Engineer: The target is a sensor of ECF-type sigma factor from Bacteroidota, possibly a single domain of it: MKKTLIFGLLLSTAAVIAQPKMGDRAELEKKKEKIEAIKMAYLTDELEFTVAESQAFWPVYNELQNKEQELREQQRTSLKKLSGDEPSGKEVEKMLYSFADTHIAIEELRKSYLDDFIEVIGAKKTAQLLRAEKEFGRRMMERMTGTDRPRDRGHGPGPNGGRPMR

The starting minibinder is: SELEELFEALELFLIYAFIKRGNDDDDLILEVLDEFKEEYEAIKDSDDPIKPLIDVAAGIVRKYGGDDDFEEFLDALRR

Folding the sequences together gives this model.
């Protein structure tokens, strides 16, 4: 017999806890999807993808992102199982190496995808992808707040300055 | 409005900052967003809420062991 059926008086309490948390999670997922949409638009524009490149690139990129996420989730789950309220010095040591091991695994995973990226967008755009990934957080904020600074390093207003004369 | 757009942009920035750190525990992120919304509601009707709102976001990043690159960017915005 499920505890949720024990007393109708307690149903509202369980529903309140579950509903706000479940609704808030749905809203969080929508915000994560918005971040991914902004990132997709940013990378497409920054790397000047053709239609063919875009069609070939995104399946490879999304597969890599999903595998990275799996590694991070595995580590997070493992770390939660190791610690109580006060982890021992030995447990903290294990956590330190686990963080390092996950970082290495993610970098090896990224390295293992280089040939696939090079095949679909070429080596030059693959290098630009790596740079663009490092800058995305800053560029997202600049784009959304209207603080997009003029950079002289290839993405200042100059390239867009010809738009009115098209 | 400009303030509402900034609030929403900073929410997305906070979410991204926690995901980038590999600390994407949804319960923690939701608690952070609730804290940020409460601070926004407290200051949104003040005389000059833009800089204080950026300061609140920067404080949240620092409170939870922030990424130094993100803190540098937030400091630049406060200019």
């Amino acid at each position: 017999m499920k505890k949720t059926l024990i007393f109708g008086l307690l149903l509202s309490t369980a529903a309140v806890i579950a509903q706000p948390k479940m609704g808030d999670r749905a809203e969080l997922e929508k915000k994560k999807e918005k971040i991914e949409a902004i990132k997709m638009a940013y990378l497409t524009d920054e790397l000047e993808f053709t239609v063919a490149e875009s069609q070939a690139f995104w399946p490879v990129y999304n597969e890599l992102q999903n595998k990275e996420q799996e590694l991070r989730e595995q580590q997070r789950t493992s770390l939660k199982k190791l610690s109580g309220d006060e982890p021992s010095g030995k447990e903290v040591e294990k956590m330190l190496y686990s963080f390092a091991d996950t970082h290495i695994a993610i970098e090896e995973l990224r390295k293992s995808y280089l040939d696939d990226f090079i095949e679909v967008i070429g080596a030059k755009k693959t290098a630009q992808l790596l740079r663009a990934e490092k800058e995305f957080g800053r560029r997202m904020m600049e784009r959304m707040t209207g603080t997009d600074r003029p950079r002289d390093r290839g993405h200042g207003p100059g390239p867009n300055g010809g738009r009115p004369m098209r | 409005s400009e303030l509402e757009e900034l609030f929403e942009a900073l929410e997305l920035f906070l979410i991204y900052a926690f995901i980038k750190r590999g600390n994407d525990d949804d319960d923690l992120i939701l608690e952070v967003l609730d804290e940020f919304k409460e601070e926004y509601e407290a200051i949104k009707d003040s005389d000059d809420p833009i800089k204080p709102l950026i300061d609140v976001a920067a404080g949240i990043v620092r409170k939870y062991g922030g990424d130094d690159d993100f803190e540098e960017f937030l400091d630049a915005l406060r200019r």

Analyst: All the structures and binding effects here are computed predictions, not measurements.

Engineer: What happens with I15Q and F73W?

Analyst: The mutant ranks far lower. In binder helix 1, I15 lies against target L28, K31 and I35. Glutamine keeps those neighbours and hydrogen-bonds to the L28 backbone, but a polar amide may suit this greasy patch poorly. In helix 4, W73 retains the phenylalanine's contacts with target R138 and M141, adding a hydrogen bond to the R138 backbone. The binder shifts, and its E11 and D26 lose salt bridges to target K31 and K32.

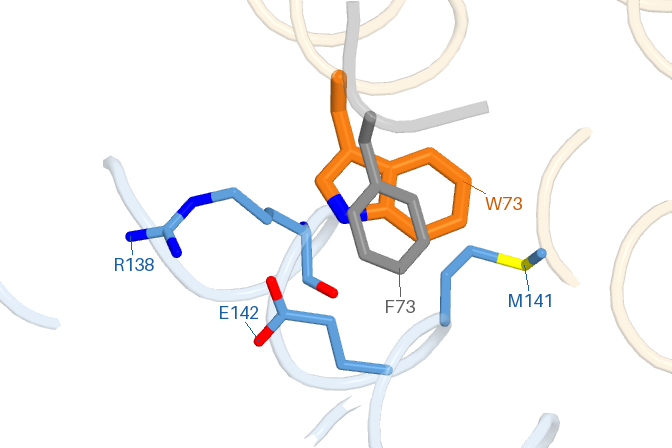
F73W beside target R138, M141 and E142, with the old side chain gray, the new one orange and target residues blue. In every panel, a dashed line is a polar contact in that particular model; the discussion ignores those that don't recur across predictions.

Engineer: How about L12I, L30P and L33I?

Analyst: That ranks lower than the start. Binder L12, in helix 1, nestles among target K31, K34, I35 and M144; isoleucine trades K34 for M140. In helix 2, P30 keeps target L28 but loses D24, and I33 gives up a faint touch on L28. Proline lacks the backbone NH that a helix uses, so distortion may contribute.

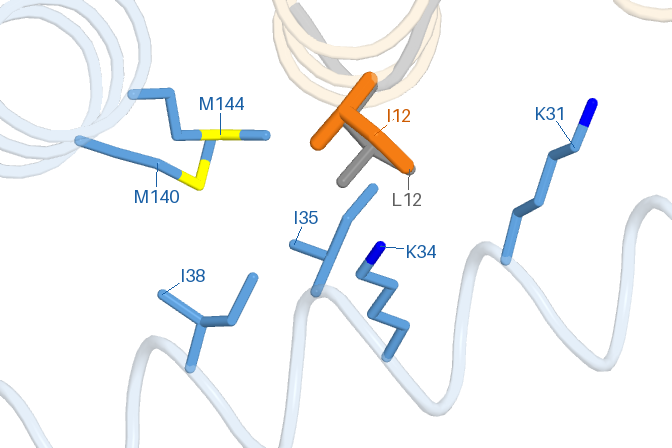
L12I among target K31, K34, I35, M140 and M144.

Engineer: And I15Y with D26L?

Analyst: Far lower. Y15 keeps the isoleucine's partners and reaches target K32, though the binder moves, perhaps to fit the ring. D26, in helix 2, forms salt bridges with target R25 and K32. Leucine keeps only the contact with target L28, and losing those charge pairs plausibly hurts.

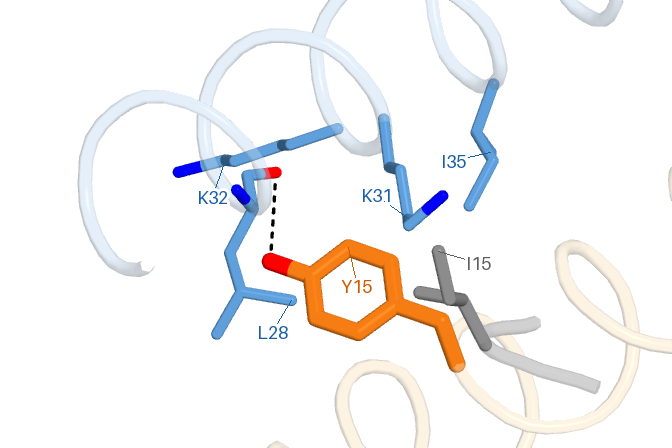
I15Y beside target L28, K31, K32 and I35.

Engineer: What do D24W, D27E and F70T do?

Analyst: They leave the ranking about level, so the start stays. Binder loop residue 24 swaps its salt bridge to target R76 for a backbone hydrogen bond, and its new ring rests on target K32 and Q69. Binder D25 picks up the R76 bridge, which may compensate. In helix 2, E27 loses the aspartate's bridge to target R25. Position 70, in helix 4, has no lasting contact either way.

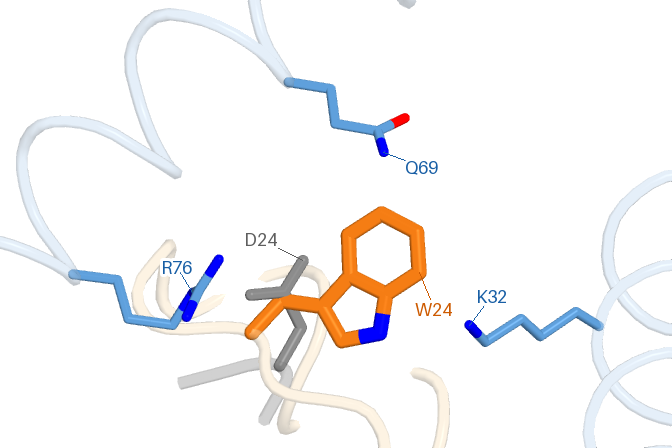
D24W with target K32, Q69 and R76.

Engineer: What about L12Q, D26K and L33K?

Analyst: This mutant ranks far lower, with no reliable placement on the target, so its contacts are unknown. Glutamine replaces a well-packed leucine, and both lysines bring positive charge toward a basic target helix, K26 where aspartate paired with R25 and K32. Any of these could contribute.

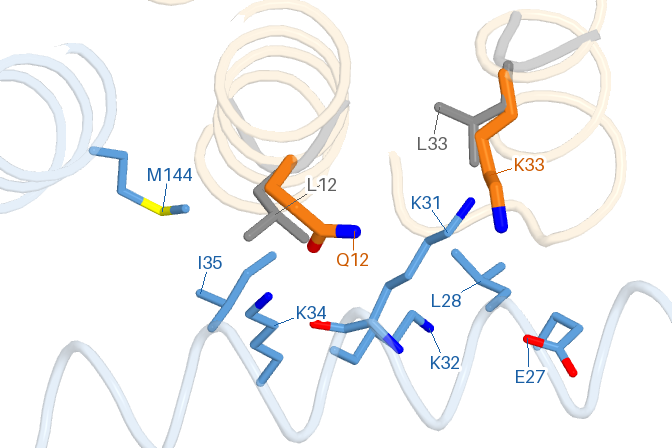
L12Q and L33K overlaid on the earlier design's pose, near target L28, K31, I35 and M144.

Engineer: How do A9S, Y16D and D26N fare?

Analyst: They rank lower. In helix 1, S9 still touches target M144. Binder Y16 covers target I35, F136, G137 and M140; aspartate loses G137 and puts a charge on a nonpolar surface, probably at a cost. N26 replaces the salt bridges with hydrogen bonds to target E29 and K32. As the binder shifts, its D24 switches from target R76 to K32.

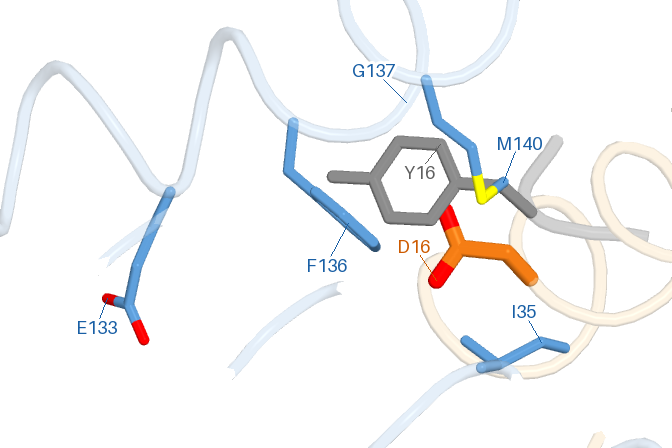
Y16D facing target I35, F136, G137 and M140.

Engineer: What comes of E5M and L28E?

Analyst: The pair ranks higher and becomes the best design so far. In helix 1, M5 grazes target M144 and T145, where glutamate had no stable contact. Binder position 28, in helix 2, has none before or after. The pose moves, but these contacts do little to explain the gain.

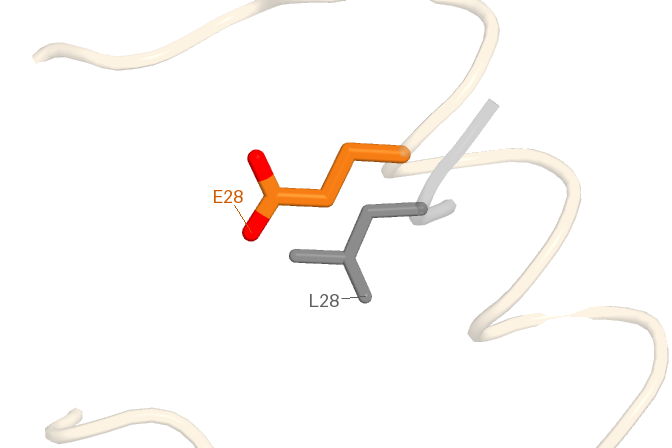
Binder L28E, with no target residue near enough to be drawn.

Engineer: On that background, what about L12W, K20W and G22D?

Analyst: The ranking falls far lower. W12 keeps most of the leucine's partners but loses target M140, and may be too bulky. At the end of helix 1, position 20 exchanges a faint contact with target R72 for one with E133. In the loop, D22 forms a salt bridge with R72, which glycine only brushed, but that does not rescue the mutant.

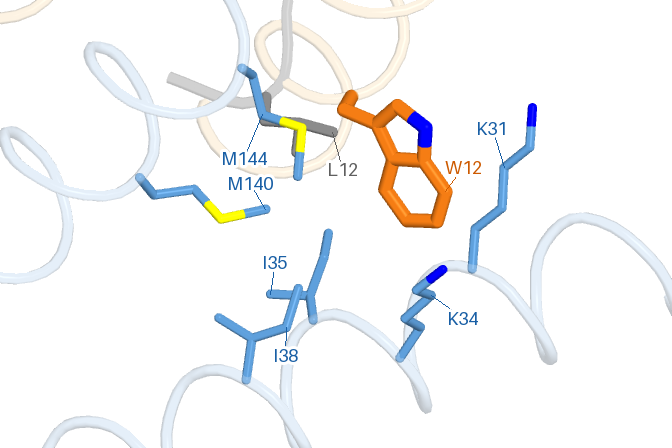
L12W among target K31, K34, I35, M140 and M144.

Engineer: And I19Q, F73W and L77Q?

Analyst: This ranks higher, and all three carry forward. In helix 1, Q19 lightly touches target K32, I35 and R72, where isoleucine had no persistent contact. In helix 4, W73 stays on target M141 but leaves R138, which now forms a salt bridge with binder E72. Position 77 moves its light touch from M141 to T147. The new bridge may help, though no mutation is isolated. Since F73W is tolerated here, I15Q looks the likelier culprit in the first mutant.

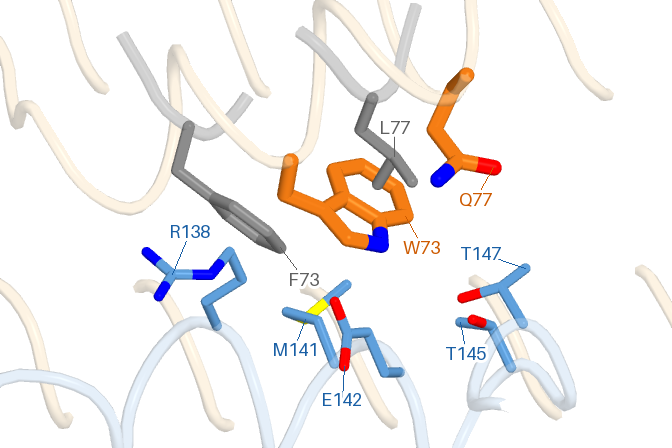
F73W and L77Q near target R138, M141, E142 and T147.

Engineer: What about L12Q, I15P and D69E?

Analyst: It ranks far lower, and no dependable pose emerges. Binder L12 and I15 share the patch around target K31 and I35, so a polar residue and a helix-breaking proline probably undermine it together. D69, in helix 4, only skimmed target K134, G137 and R138; what glutamate does there is unknown.

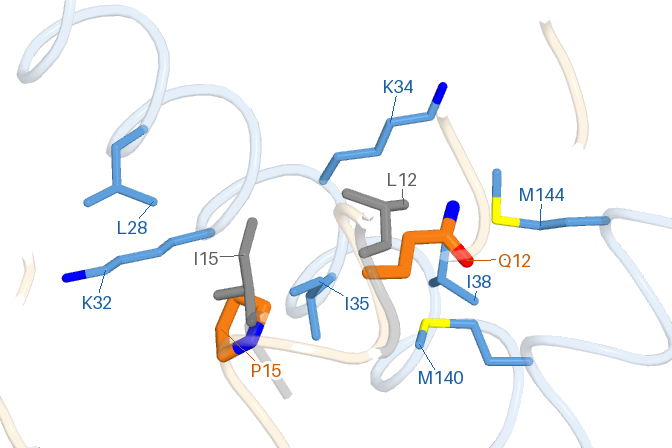
L12Q and I15P overlaid on the earlier design's pose, near target L28, I35, M140 and M144.

Engineer: How does L30I with D75E compare?

Analyst: It ranks about the same, and neither is kept. I30 meets target D24, R25 and L28 just as leucine does, consistent with a conservative swap. Position 75, in helix 4, stays out of steady contact. Binder D25 loses its packing against target R76 without evident cost.

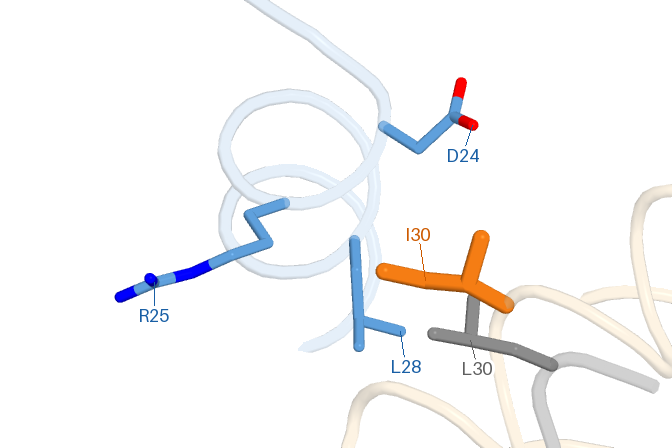
L30I against target D24, R25 and L28.

Engineer: What happens with F13L, D24G and E72D?

Analyst: The mutant ranks lower. F13, in helix 1, spans target G137, M140 and M141, and leucine loses G137. Glycine exposes a flat spot on a helix that an aromatic ring may cover better. Binder D72, shorter than glutamate, loses the salt bridge to target R138. Binder position 24 just brushes target R76 either way. Both losses are plausible causes.

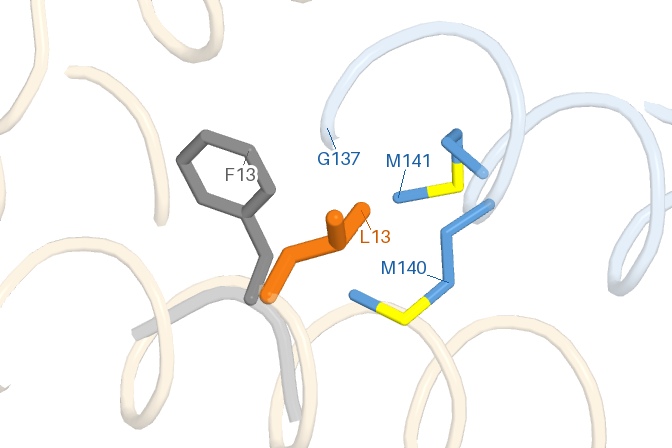
F13L beside target G137, M140 and M141, with the old binder overlaid on the new pose.

Engineer: And G22L, L30I and D69Q?

Analyst: Together they rank higher, giving a new best design so far. Where glycine hardly met the target, L22 reaches from the loop onto R72, F99, T102 and H103. Q69 turns the aspartate's glancing contacts into hydrogen bonds with the target backbone at K134, F136, G137 and R138. Binder D24 also bridges to target R76, and W73 gains contacts with E142 and T147. I30 keeps the leucine's partners and was in a neutral mutant earlier, so the gain probably comes from L22, Q69 or both.

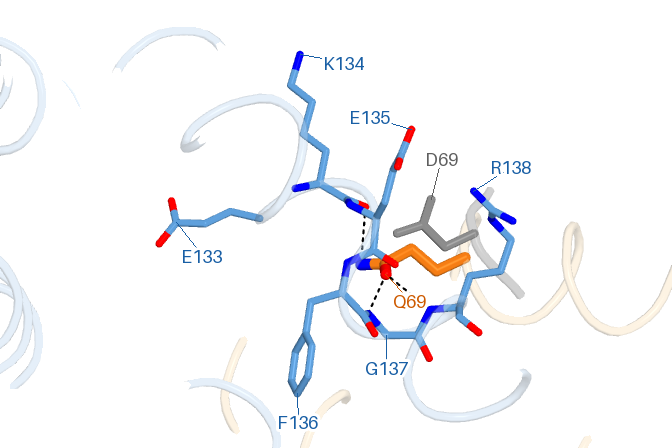
D69Q alongside target K134, E135, F136, G137 and R138.

Engineer: What do L10F, N23G and D24F do?

Analyst: They rank lower. In helix 1, F10 stays on target M141. In the loop, G23 brushes target Q69, R72, E73 and R76 instead of L79, while F24 leans on R76 without the salt bridge or backbone hydrogen bond. Binder E28 now pairs with R76, but L22 slips off target F99 and H103, which may explain the drop.

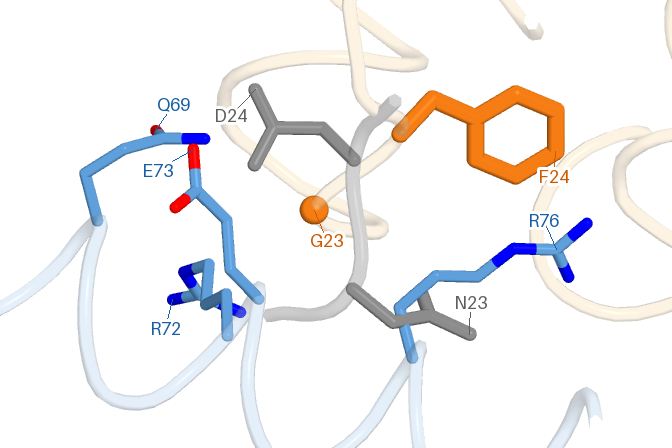
N23G and D24F near target Q69, R72, E73 and R76, with the old binder overlaid on the new pose.

Engineer: How about A9Y, R21E and L22M?

Analyst: That mutant ranks far lower. Binder A9 sits against target M141 and M144; tyrosine meets M140, R143 and M144, and may wedge the helices apart, since binder L10 and L12 lose methionine contacts. In the loop, E21 loses a backbone hydrogen bond to target R72, and M22 leaves the leucine's site, merely grazing R76.

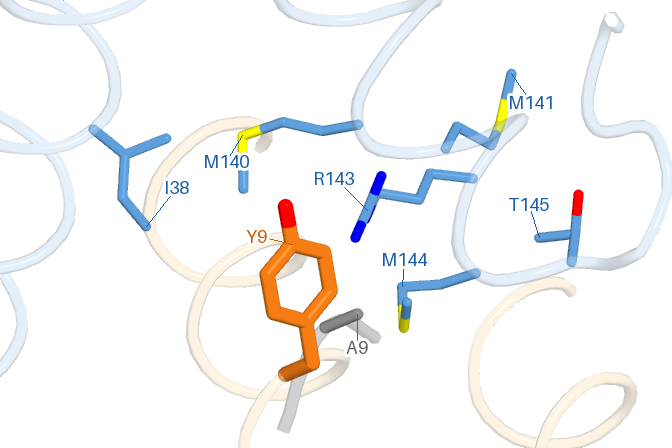
A9Y beside target M140, M141, R143 and M144.

Engineer: And L12V, Y16R and L33A?

Analyst: Far lower, with no trustworthy pose. Valine shortens the side chain between target I35 and M144, arginine puts a charge where tyrosine covered F136 and G137, and alanine trims a residue that hardly touched target L28. The helix 1 mutations seem the likelier causes.

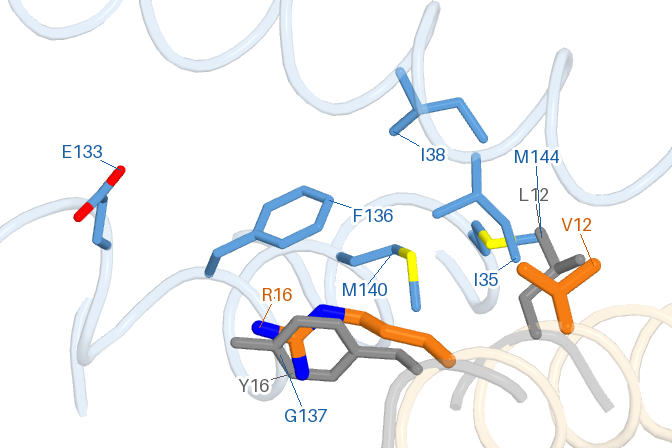
L12V and Y16R near target I35, F136, G137, M140 and M144.

Engineer: What about L6R, L22F and D27N?

Analyst: This ranks far lower and cannot be placed with confidence. Binder L6, in helix 1, only grazed target T145. Phenylalanine may be too large for the L22 site by target F99 and H103, and asparagine removes the charge that paired with target R25. Their effects cannot be separated.

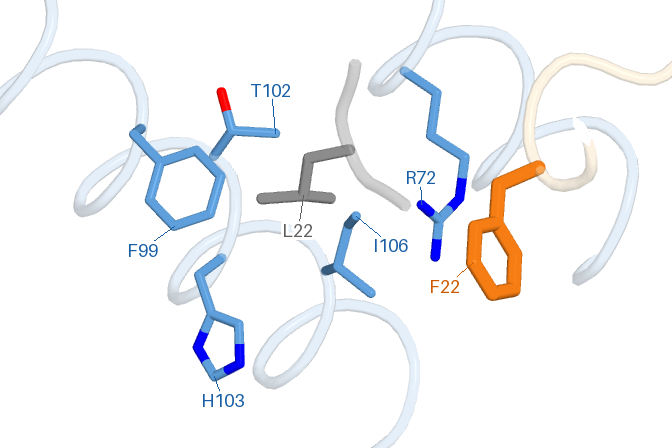
L22F overlaid on the earlier design's pose, near target R72, F99, T102, H103 and I106.

Engineer: Which design is best overall?

Analyst: The one carrying E5M, I19Q, G22L, L28E, L30I, D69Q, F73W and L77Q. It ranks far higher than the start, with a confidently predicted interface: SELEMLFEALELFLIYAFQKRLNDDDDEIIEVLDEFKEEYEAIKDSDDPIKPLIDVAAGIVRKYGGDDQFEEWLDAQRR

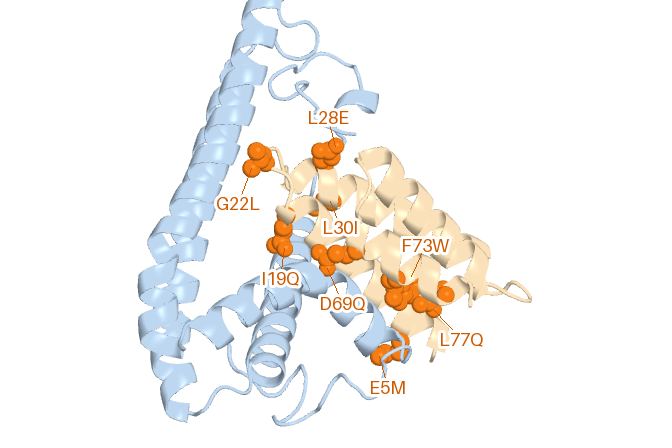
The final complex, with the target pale blue, the binder pale orange and the side chains that differ from the start as orange spheres.

Engineer: So what does this target want from a binder?

Analyst: The predictions favor a hydrophobic face on binder helix 1, though mutations always came in groups, so single-position preferences are inferences. That face has L12 and I15 around target K31 and I35, a small A9 against M141 and M144, and aromatic F13 and Y16 over G137.

Around it, they favor leucine at loop position 22 for target F99, T102 and H103, and leucine or isoleucine at 30 for target L28. In helix 4, they favor Q69 for backbone hydrogen bonds and an aromatic at 73 on target M141. Acidic residues suit the target's basic ones: binder E11 with K31, D26 with R25 and K32, and E72 with R138. The bridges from binder D24 and D27 appear more replaceable.

The changes to avoid are polar or differently sized residues at 12 and 15, charge at 16, bulk at 9, replacing L22, removing the negative charge at 26, and proline in the contacting helices.